The target is a UPF0033 domain-containing protein from Chloroflexota.

Target sequence: MSPSPEPPIGETFASSLEICYEVLLYLSSRLARLKDGEALEYLSGDPSAEAKISAWCDARGYHLRACEPLPDGRWRFVIQKG

Starting antibody Fv, with heavy (HC) and light (LC) chains each numbered sequentially: VH: QVQLVQSGAEVKKPGSSVKVSCKASGYTLSKYATHWVRQAPGQGLEWIGYIIPIVDDIEYNQKFKDKATITADESTNTAYMELSSLRSEDTAVYYCARLGLYDGYWGQGTLVTVSS VL: DIQMTQSPSTLSASVGDRVTITCSASSSVSYVHWYQQKPGKAPKLLIYTTSNLQSGVPARFSGSGSGTEFTLTISSLQPDDFATYYCHQLGYIPLTFGQGTKVEVK

Structure prediction before any mutation:
Amino acid sequence: MSPSPEPPIGETFASSLEICYEVLLYLSSRLARLKDGEALEYLSGDPSAEAKISAWCDARGYHLRACEPLPDGRWRFVIQKG
Amino acid sequence: QVQLVQSGAEVKKPGSSVKVSCKASGYTLSKYATHWVRQAPGQGLEWIGYIIPIVDDIEYNQKFKDKATITADESTNTAYMELSSLRSEDTAVYYCARLGLYDGYWGQGTLVTVSS
Amino acid sequence: DIQMTQSPSTLSASVGDRVTITCSASSSVSYVHWYQQKPGKAPKLLIYTTSNLQSGVPARFSGSGSGTEFTLTISSLQPDDFATYYCHQLGYIPLTFGQGTKVEVK
């Protein structure tokens, strides 16, 4: 449970693919389609996901509302355009 | 202490190219976006593009996609922007910057002057 | 592309004046940053995410707005505040800046 209420999740995307420009393009296209106030939940199998998604969200001005490891070895992100 | 230091001013002839460097200190450049922004004399700020080395993500403003090439060298903690086929209207101060949700760090700017 | 339009383009003011600069986006943006730039210098971040003062920025600066309309206010203009101000959206490619507002001595 995050320490503050998460925004409503408008879509969940799970992928084992290494985060690269194709994955980022997909994430940005899904974020653009969400309703105001909704967030994208991204479950990543990339071992370097924390650093990559943090850098990308910062560069794109997305709020990273959650960034946490999961028991299965994946990373969970809650990304909000605002 | 985050700092971005750019290469010095350049005077170039039309049709030539120039490569501006931007050396980061106080942080690992590859973990952040490095943006390039131009400011023509007496004019406002125009975003050129960015590179995020850790995810190999490079984005360009459509206006500059055939003019600018942005790269980074992780081993020297340095970003680069090359401008090709220079014309007089490319005369401007070019900034590198780390622009983020919570911060904005800028290099000192590099004046590129294109004249015959 | 999201066009950012500032008003006014130039503003003449005296020390002590309340200064208000507006920024209009051609379509909704989540937030803006505000920069100050003095001649021959790089831009300096004043306000991030619409209303948050950057460290070391005087409390006389404030920002507000949402959607397509954003405002930078200087509650009591000081000599150091004569400069050009830019709003900036960071969330949609290409990133865009307002055309700038020059605040000059009346």

All structures and binding effects here are computational predictions, with no experimental measurements behind them.

With HC Leu101 to Thr, the binder is predicted to hold the target more firmly. In CDR-H3, both side chains pack against the target's Gly61 and His63. Thr gives up a backbone-to-backbone hydrogen bond with Asp58, though its backbone still bonds to that residue. Elsewhere, HC Tyr102 gains a hydrogen bond to His63, while HC Tyr50 hydrogen-bonds to the target's Arg60 and HC Glu59 forms a salt bridge with it. The smaller side chain may let these neighbours settle closer. This design becomes the reference, the best so far and the base for further mutations.

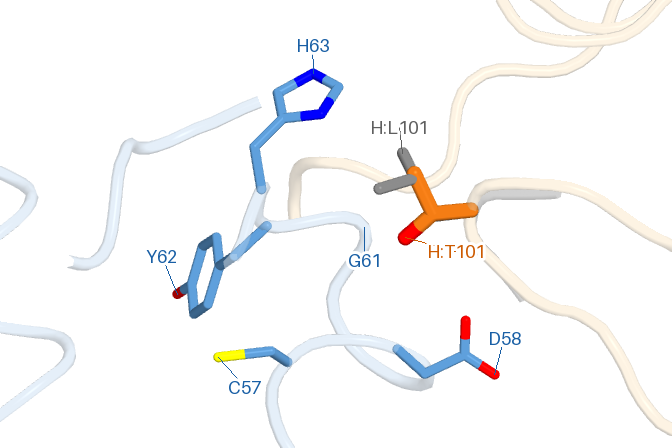
HC Leu101 to Thr beside the target's Asp58, Gly61 and His63, with the old side chain gray, the new one orange and target residues blue. Each close-up shows one of several predicted models, with close polar atoms joined by dashes; the text counts only contacts that most of the models share.

Next come HC Tyr50 to Thr and HC Ile54 to Leu; relative to the reference, predicted binding deteriorates sharply. In CDR-H2, Tyr50 lay against the target's Ala59 and bonded to Arg60, while Ile54 touched Ala51 and Lys52 on the same helix. Thr is probably too short to replace Tyr, but the variant cannot be placed reliably on the target, and either mutation could be responsible.

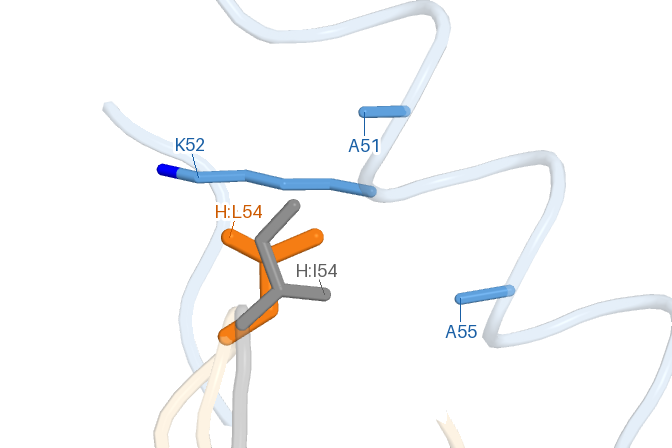
HC Ile54 to Leu near the target's Ala51, Lys52 and Ala55.

The variant combining HC Leu99 to Gln, LC Ser30 to Gln, LC Leu90 to Gln and LC Gly91 to Leu is a stronger binder in the model. In CDR-L3, Gln90 still meets the target's Gly61 and adds hydrogen bonds to the backbone of Asp58 and Ala59. An amide suits a helix end, where backbone carbonyls often lack partners. Leu91 reaches Gly61 and Lys81, which Gly could not. LC Gln30 trades a hydrogen bond to Gly82 for packing across Lys81 and Gly82, and HC position 99 remains marginal.

HC Thr101 also gains a bond to the target's Cys57 backbone, although HC Tyr50 and HC Glu59 lose their polar links to Arg60. No single mutation can take the credit, and all four enter the reference.

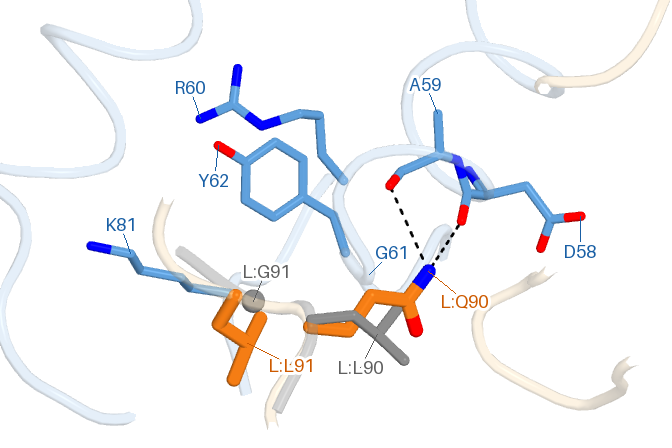
LC Leu90 to Gln and LC Gly91 to Leu beside the target's Asp58 through Tyr62 and Lys81.

With LC Leu91 to Arg, the binder is expected to hold the target far less firmly. Leu rested against the target's Gly61 and Lys81, whereas the Arg variant has no dependable docked structure. A positive charge so near Lys81 and Arg60 is a plausible cause. Leu stays.

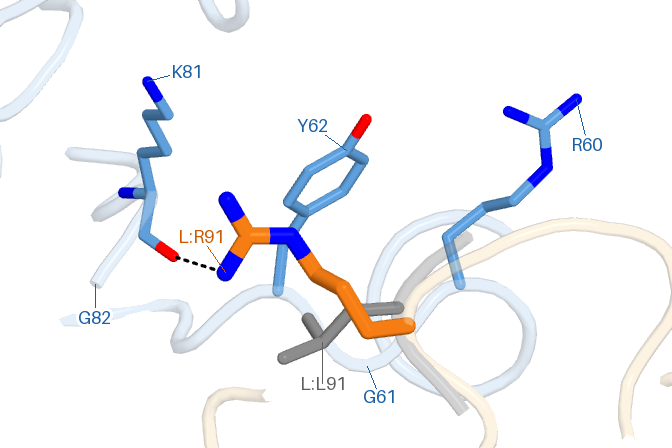
LC Leu91 to Arg near the target's Arg60, Gly61 and Lys81.

For HC Tyr32 to His together with LC Leu95 to Thr, computed binding improves on the reference. Tyr32, in CDR-H1, only grazed the target's Ala55 and Asp58, and His grazes just Ala55. LC position 95 makes no lasting target contact either way. HC His35 now packs against Ala59, but the contacts explain little of the gain. Both mutations are carried forward.

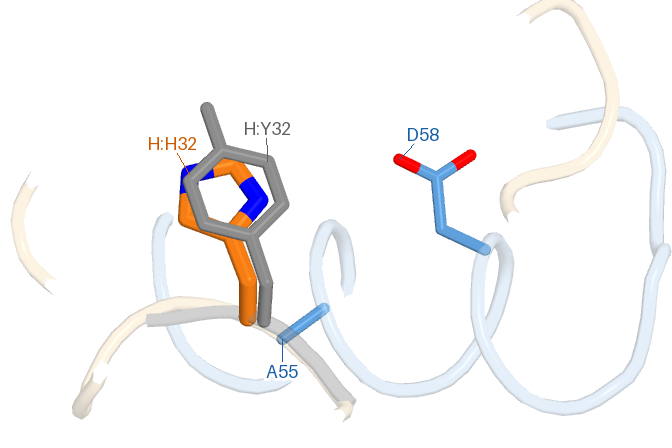
HC Tyr32 to His near the target's Ala55 and Asp58.

A variant with HC Ile54 to Phe and LC Tyr92 to Val is predicted to be a much weaker binder. Phe extends the contact from the target's Lys52 to Ala51 and Ala55, while Val loses Tyr's faint touch on Lys81. Meanwhile, the backbone of HC Thr101 loses its bond to Asp58, and LC Gln90 its bond to the Ala59 backbone. Extra packing at the edge may be of little use when central hydrogen bonds give way.

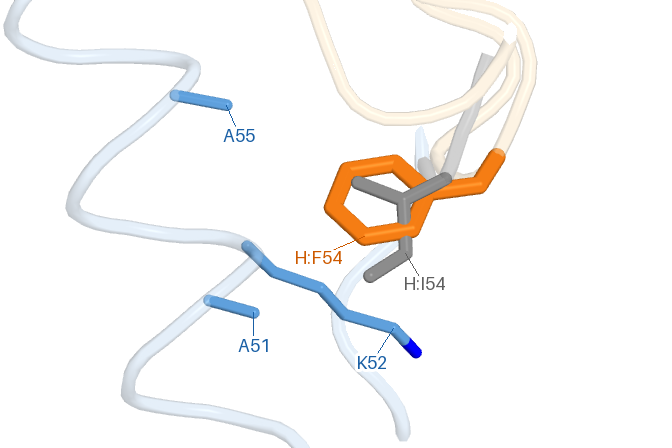
HC Ile54 to Phe beside the target's Ala51, Lys52 and Ala55.

With LC Tyr31 to His and LC Ile93 to Gln, the modelled binder grips the target more firmly. His31, in CDR-L1, preserves the hydrogen bond to the target's Gly61 backbone without Tyr's packing there. Gln93 lies against Arg60, as Ile did. These more polar side chains may suit partly exposed positions, though no new contact accounts for the gain. The pair joins the reference.

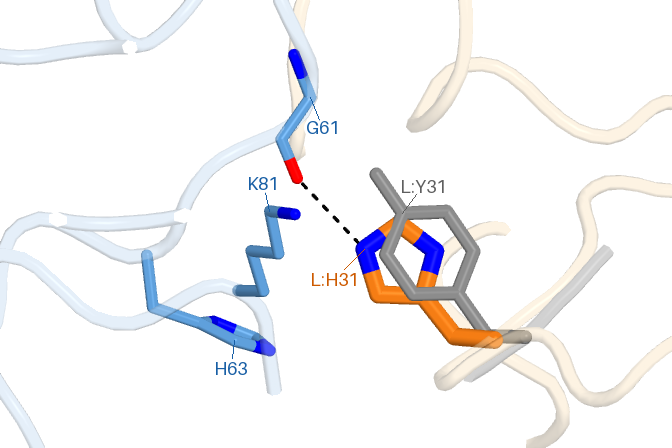
LC Tyr31 to His near the target's Gly61, His63 and Lys81.

Another design takes LC Gln30 to Ser and LC Gln90 to Pro; predicted binding falls far below the reference. Ser30 retains contact with the target's Gly82 but no longer reaches Lys81. Pro90 cannot donate hydrogen bonds, so the links to the Asp58 and Ala59 backbone vanish, leaving only glancing contact with Ala59 through Gly61. That seems the likelier cause, although the mutations are not tested separately.

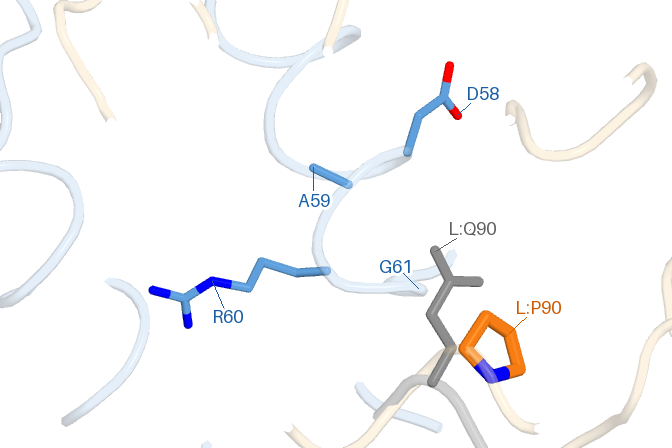
LC Gln90 to Pro beside the target's Asp58, Ala59, Arg60 and Gly61.

As a variant of the reference, LC Thr49 to Ala is expected to be a far weaker binder. This CDR-L2 Thr packs against His63 on a target strand, and Ala makes no stable contact. The loss spreads: HC Thr101 leaves the target's Tyr62, LC Gln30 leaves Lys81, and LC His31 drops its bond to Gly61. Thr49 appears to brace this whole side of the interface.

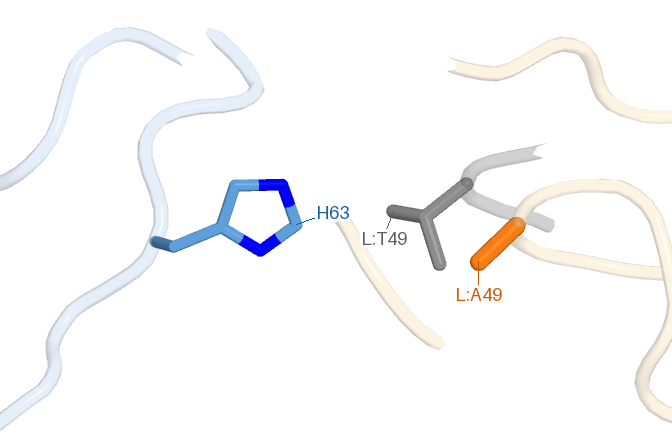
LC Thr49 to Ala near the target's His63.

With HC Ala33 to Arg, HC Tyr50 to Phe, HC Val55 to Leu and HC Asp57 to Glu, the predicted hold on the target is much looser. Arg33 adds a salt bridge with the target's Asp58, and Glu57 swaps contact with Leu24 for a salt bridge with Arg60. Leu55 also leaves Leu24, reaching Ala55 and Trp56.

However, Phe50 loses Tyr's packing on Ala59 and, lacking the hydroxyl, its bond to Arg60. The binder shifts, pulling HC His35 off Ala59 and HC Ile52 off Ala55 and Trp56. The new charge pairs apparently cannot make up for a disturbed fit along the helix.

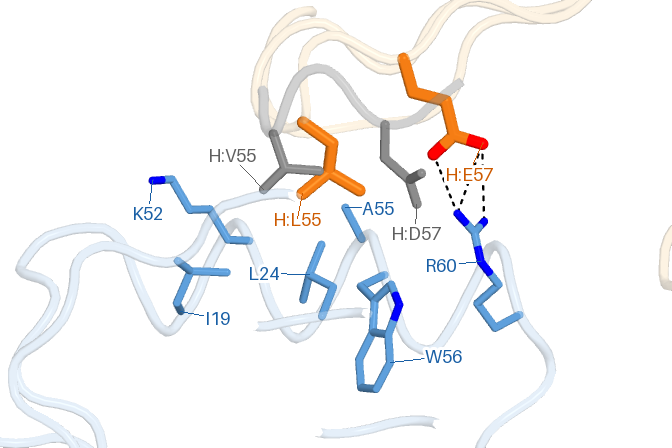
HC Val55 to Leu and HC Asp57 to Glu near the target's Leu24, Lys52, Trp56 and Arg60.

For HC Gly100 to Ser with HC Tyr102 to Phe, computed binding deteriorates greatly against the reference. Ser presses on the target's Asp58, which Gly merely brushed. Phe loses both the hydrogen bond and the packing that Tyr made with His63. Between them, HC Thr101 loses its bonds to Cys57 and Asp58, and HC His35 also leaves Ala59. Either mutation could be unsettling CDR-H3.

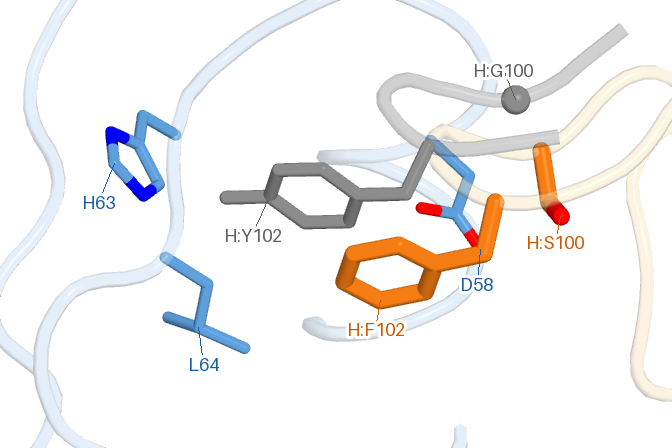
HC Gly100 to Ser and HC Tyr102 to Phe near the target's Asp58, His63 and Leu64.

The variant carrying HC Val55 to Leu and HC Gly100 to Lys is a weaker binder by prediction. Leu adds the target's Ile19 to Val's contacts with Leu24 and Lys52, and Lys packs on Asp58 without forming a salt bridge. HC Thr101 gains a bond to Asp58 but loses the one to the Cys57 backbone, while HC His35 and HC Ile52 lift off Ala59. The added contacts seem to come at the expense of central ones.

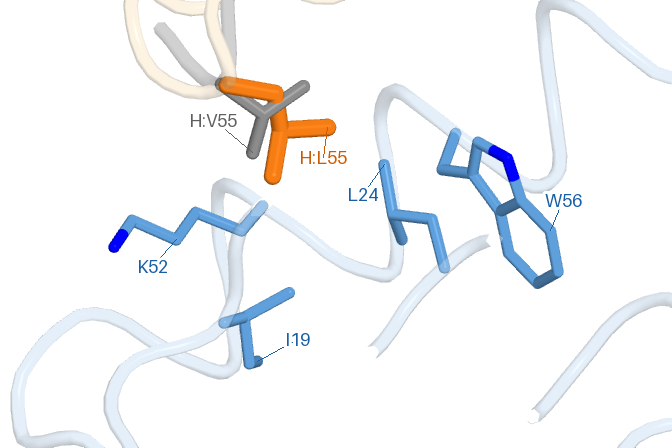
HC Val55 to Leu among the target's Ile19, Leu24, Lys52 and Trp56.

With LC Leu91 to Gly and LC Gln93 to Arg, the binder is modelled as holding on far less firmly. Gly gives up Leu's packing against the target's Gly61, Tyr62 and Lys81. Arg93 still touches Arg60, but now puts like charges together. LC Gln90 also loses its bond to Ala59. Lost packing and repulsion could both contribute, and a new backbone bond between LC Gln30 and the target's Gly82 does not rescue the design.

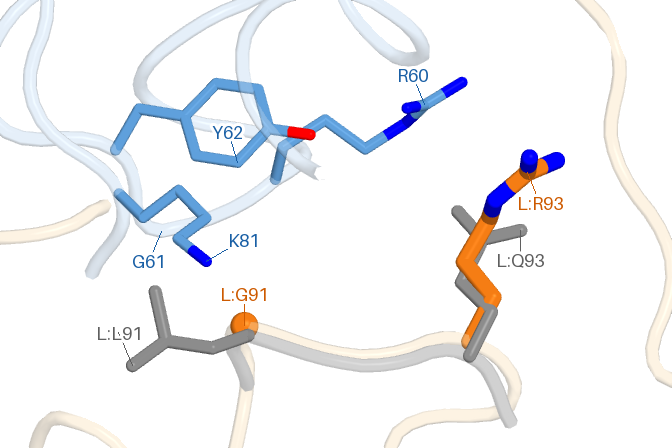
LC Leu91 to Gly and LC Gln93 to Arg near the target's Arg60, Tyr62 and Lys81.

For HC Asp57 to Leu, predicted binding declines relative to the reference. Asp sits against the target's Leu24, so a hydrophobic replacement might seem natural, but Leu contacts Tyr21 instead. HC His35 loses Ala59, LC Leu91 loses Gly61 and LC Tyr92 loses Lys81. Such distant effects suggest a small change in how the whole binder sits.

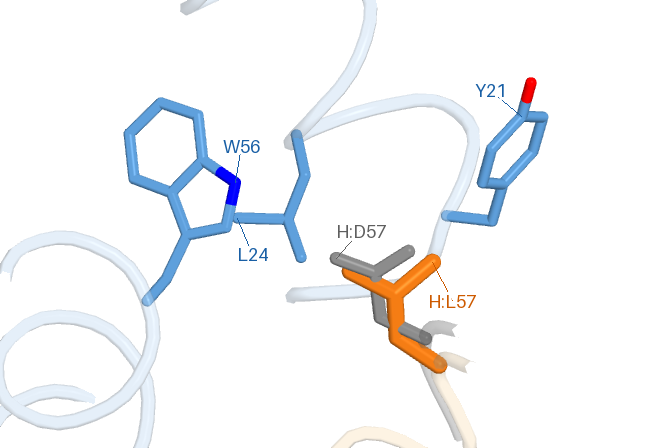
HC Asp57 to Leu near the target's Tyr21, Leu24 and Trp56.

As a variant of the reference, HC Gly100 to Ala is computed to bind much more weakly. Gly only skims the target's Asp58, and Ala makes no persistent contact. Yet HC Thr101 loses its bond to the Cys57 backbone, and HC His35 and HC Ile52 lose Ala59. Gly may permit a loop shape that even a methyl group disfavors.

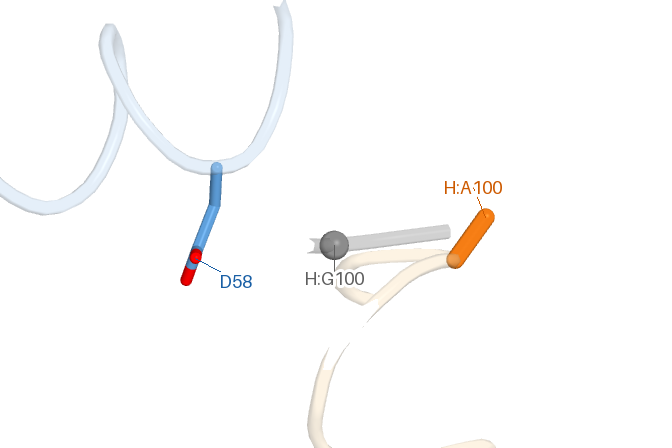
HC Gly100 to Ala near the target's Asp58.

With HC Gly100 to Ser alone, the expected hold on the target is far weaker. Ser packs against the target's Asp58, while HC Thr101 loses its bonds to Cys57 and Asp58, and HC His35 leaves Ala59. Ser is thus enough to reproduce those losses from its earlier pairing with HC Tyr102 to Phe, whose own cost remains unknown.

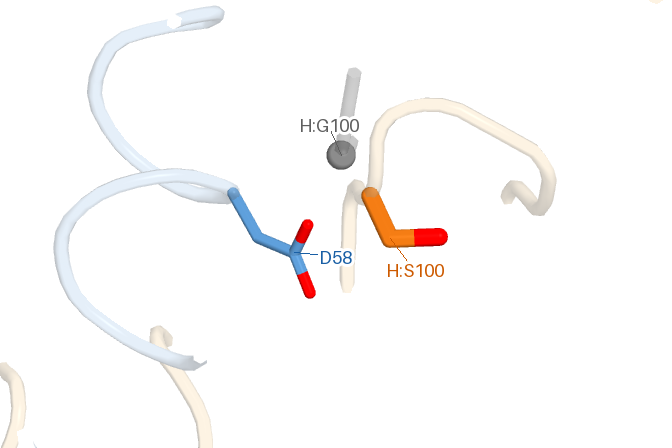
HC Gly100 to Ser beside the target's Asp58.

For HC Gly100 to Arg, modelled binding deteriorates from the reference, though less than with Ala or Ser. Arg packs on the target's Asp58 without a salt bridge. HC Thr101 loses Gly61 and its Cys57 bond, and HC Ile52 loses Ala59. Since the penalty does not grow with size, Gly's backbone freedom is a better explanation than crowding alone.

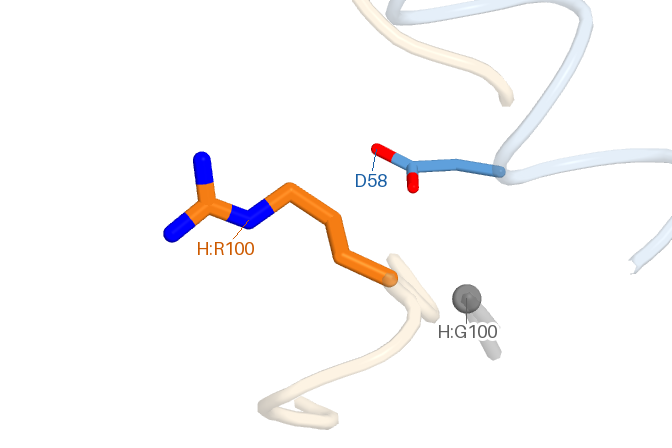
HC Gly100 to Arg beside the target's Asp58.

The variant with HC Val55 to Leu, HC Glu59 to Arg, LC Leu91 to Met and LC Gln93 to Phe is predicted to be a far weaker binder. Arg59 replaces the reference's salt bridge to the target's Arg60 with a like-charge encounter, and HC Tyr50 loses its bond there too. Leu55 picks up Trp56 as HC Ile52 loses it. Met91 keeps Lys81 but not Gly61 or Tyr62, and Phe93 still rests on Arg60. The charge reversal is a likely culprit, but is not isolated.

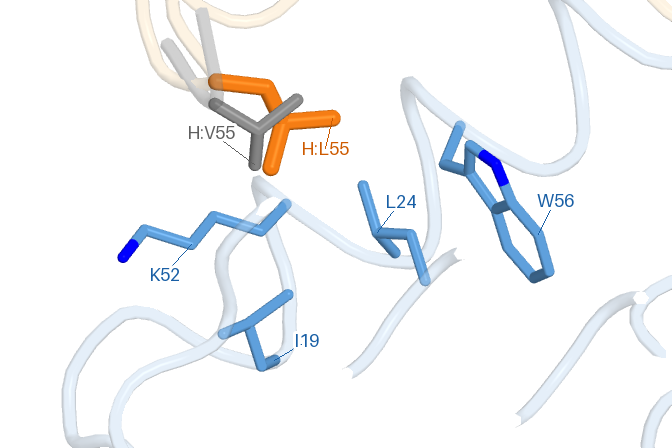
HC Val55 to Leu near the target's Ile19, Leu24, Lys52 and Trp56.

The best design overall is the reference formed when LC Tyr31 to His and LC Ile93 to Gln were added. It also carries His32, Gln99 and Thr101 in HC, and Gln30, Gln90, Leu91 and Thr95 in LC. It is predicted to bind far better than the starting antibody, with a confidently modelled interface.

Final sequence: VH: QVQLVQSGAEVKKPGSSVKVSCKASGYTLSKHATHWVRQAPGQGLEWIGYIIPIVDDIEYNQKFKDKATITADESTNTAYMELSSLRSEDTAVYYCARQGTYDGYWGQGTLVTVSS VL: DIQMTQSPSTLSASVGDRVTITCSASSSVQHVHWYQQKPGKAPKLLIYTTSNLQSGVPARFSGSGSGTEFTLTISSLQPDDFATYYCHQQLYQPTTFGQGTKVEVK

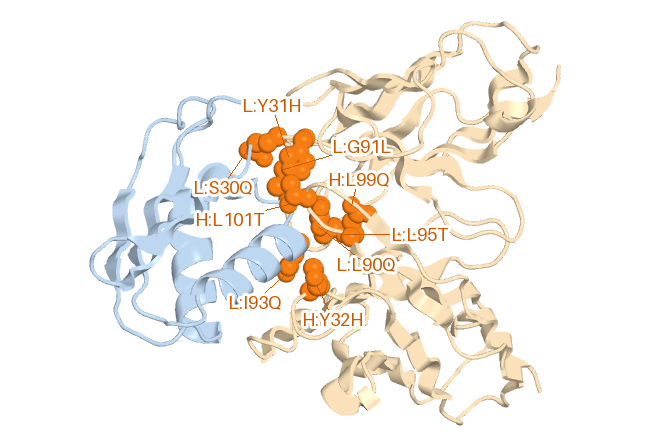
The final complex, with the target pale blue, the binder pale orange and side chains that differ from the start as orange spheres.

The predictions favor a binder that wraps the target's helix end and following loop, from Cys57 to His63, with neutral polar side chains. HC Thr101, LC Gln90 and LC His31 hydrogen-bond to the backbone there, and HC Gly100 appears to keep Thr101 in position. The target's His63 is met by LC Thr49 and HC Tyr102, and its Arg60 by the hydroxyl of HC Tyr50 and the negative charge of HC Glu59.

Around this center, the models favor modest packing groups: HC Ala33, His35, Ile52, Ile54 and Val55 along the target's helix, HC Asp57 against Leu24, and LC Leu91 and Gln30 near Lys81. They disfavor replacing HC Gly100, trimming LC Thr49, making HC Asp57 hydrophobic, and bringing positive charge near the target's Arg60 or Lys81. Designs with bulkier CDR-H2 residues also fare poorly, though always alongside other mutations. Above all, the predictions favor preserving the central hydrogen bonds and the packing on the target's Ala59 over adding contacts at the edges.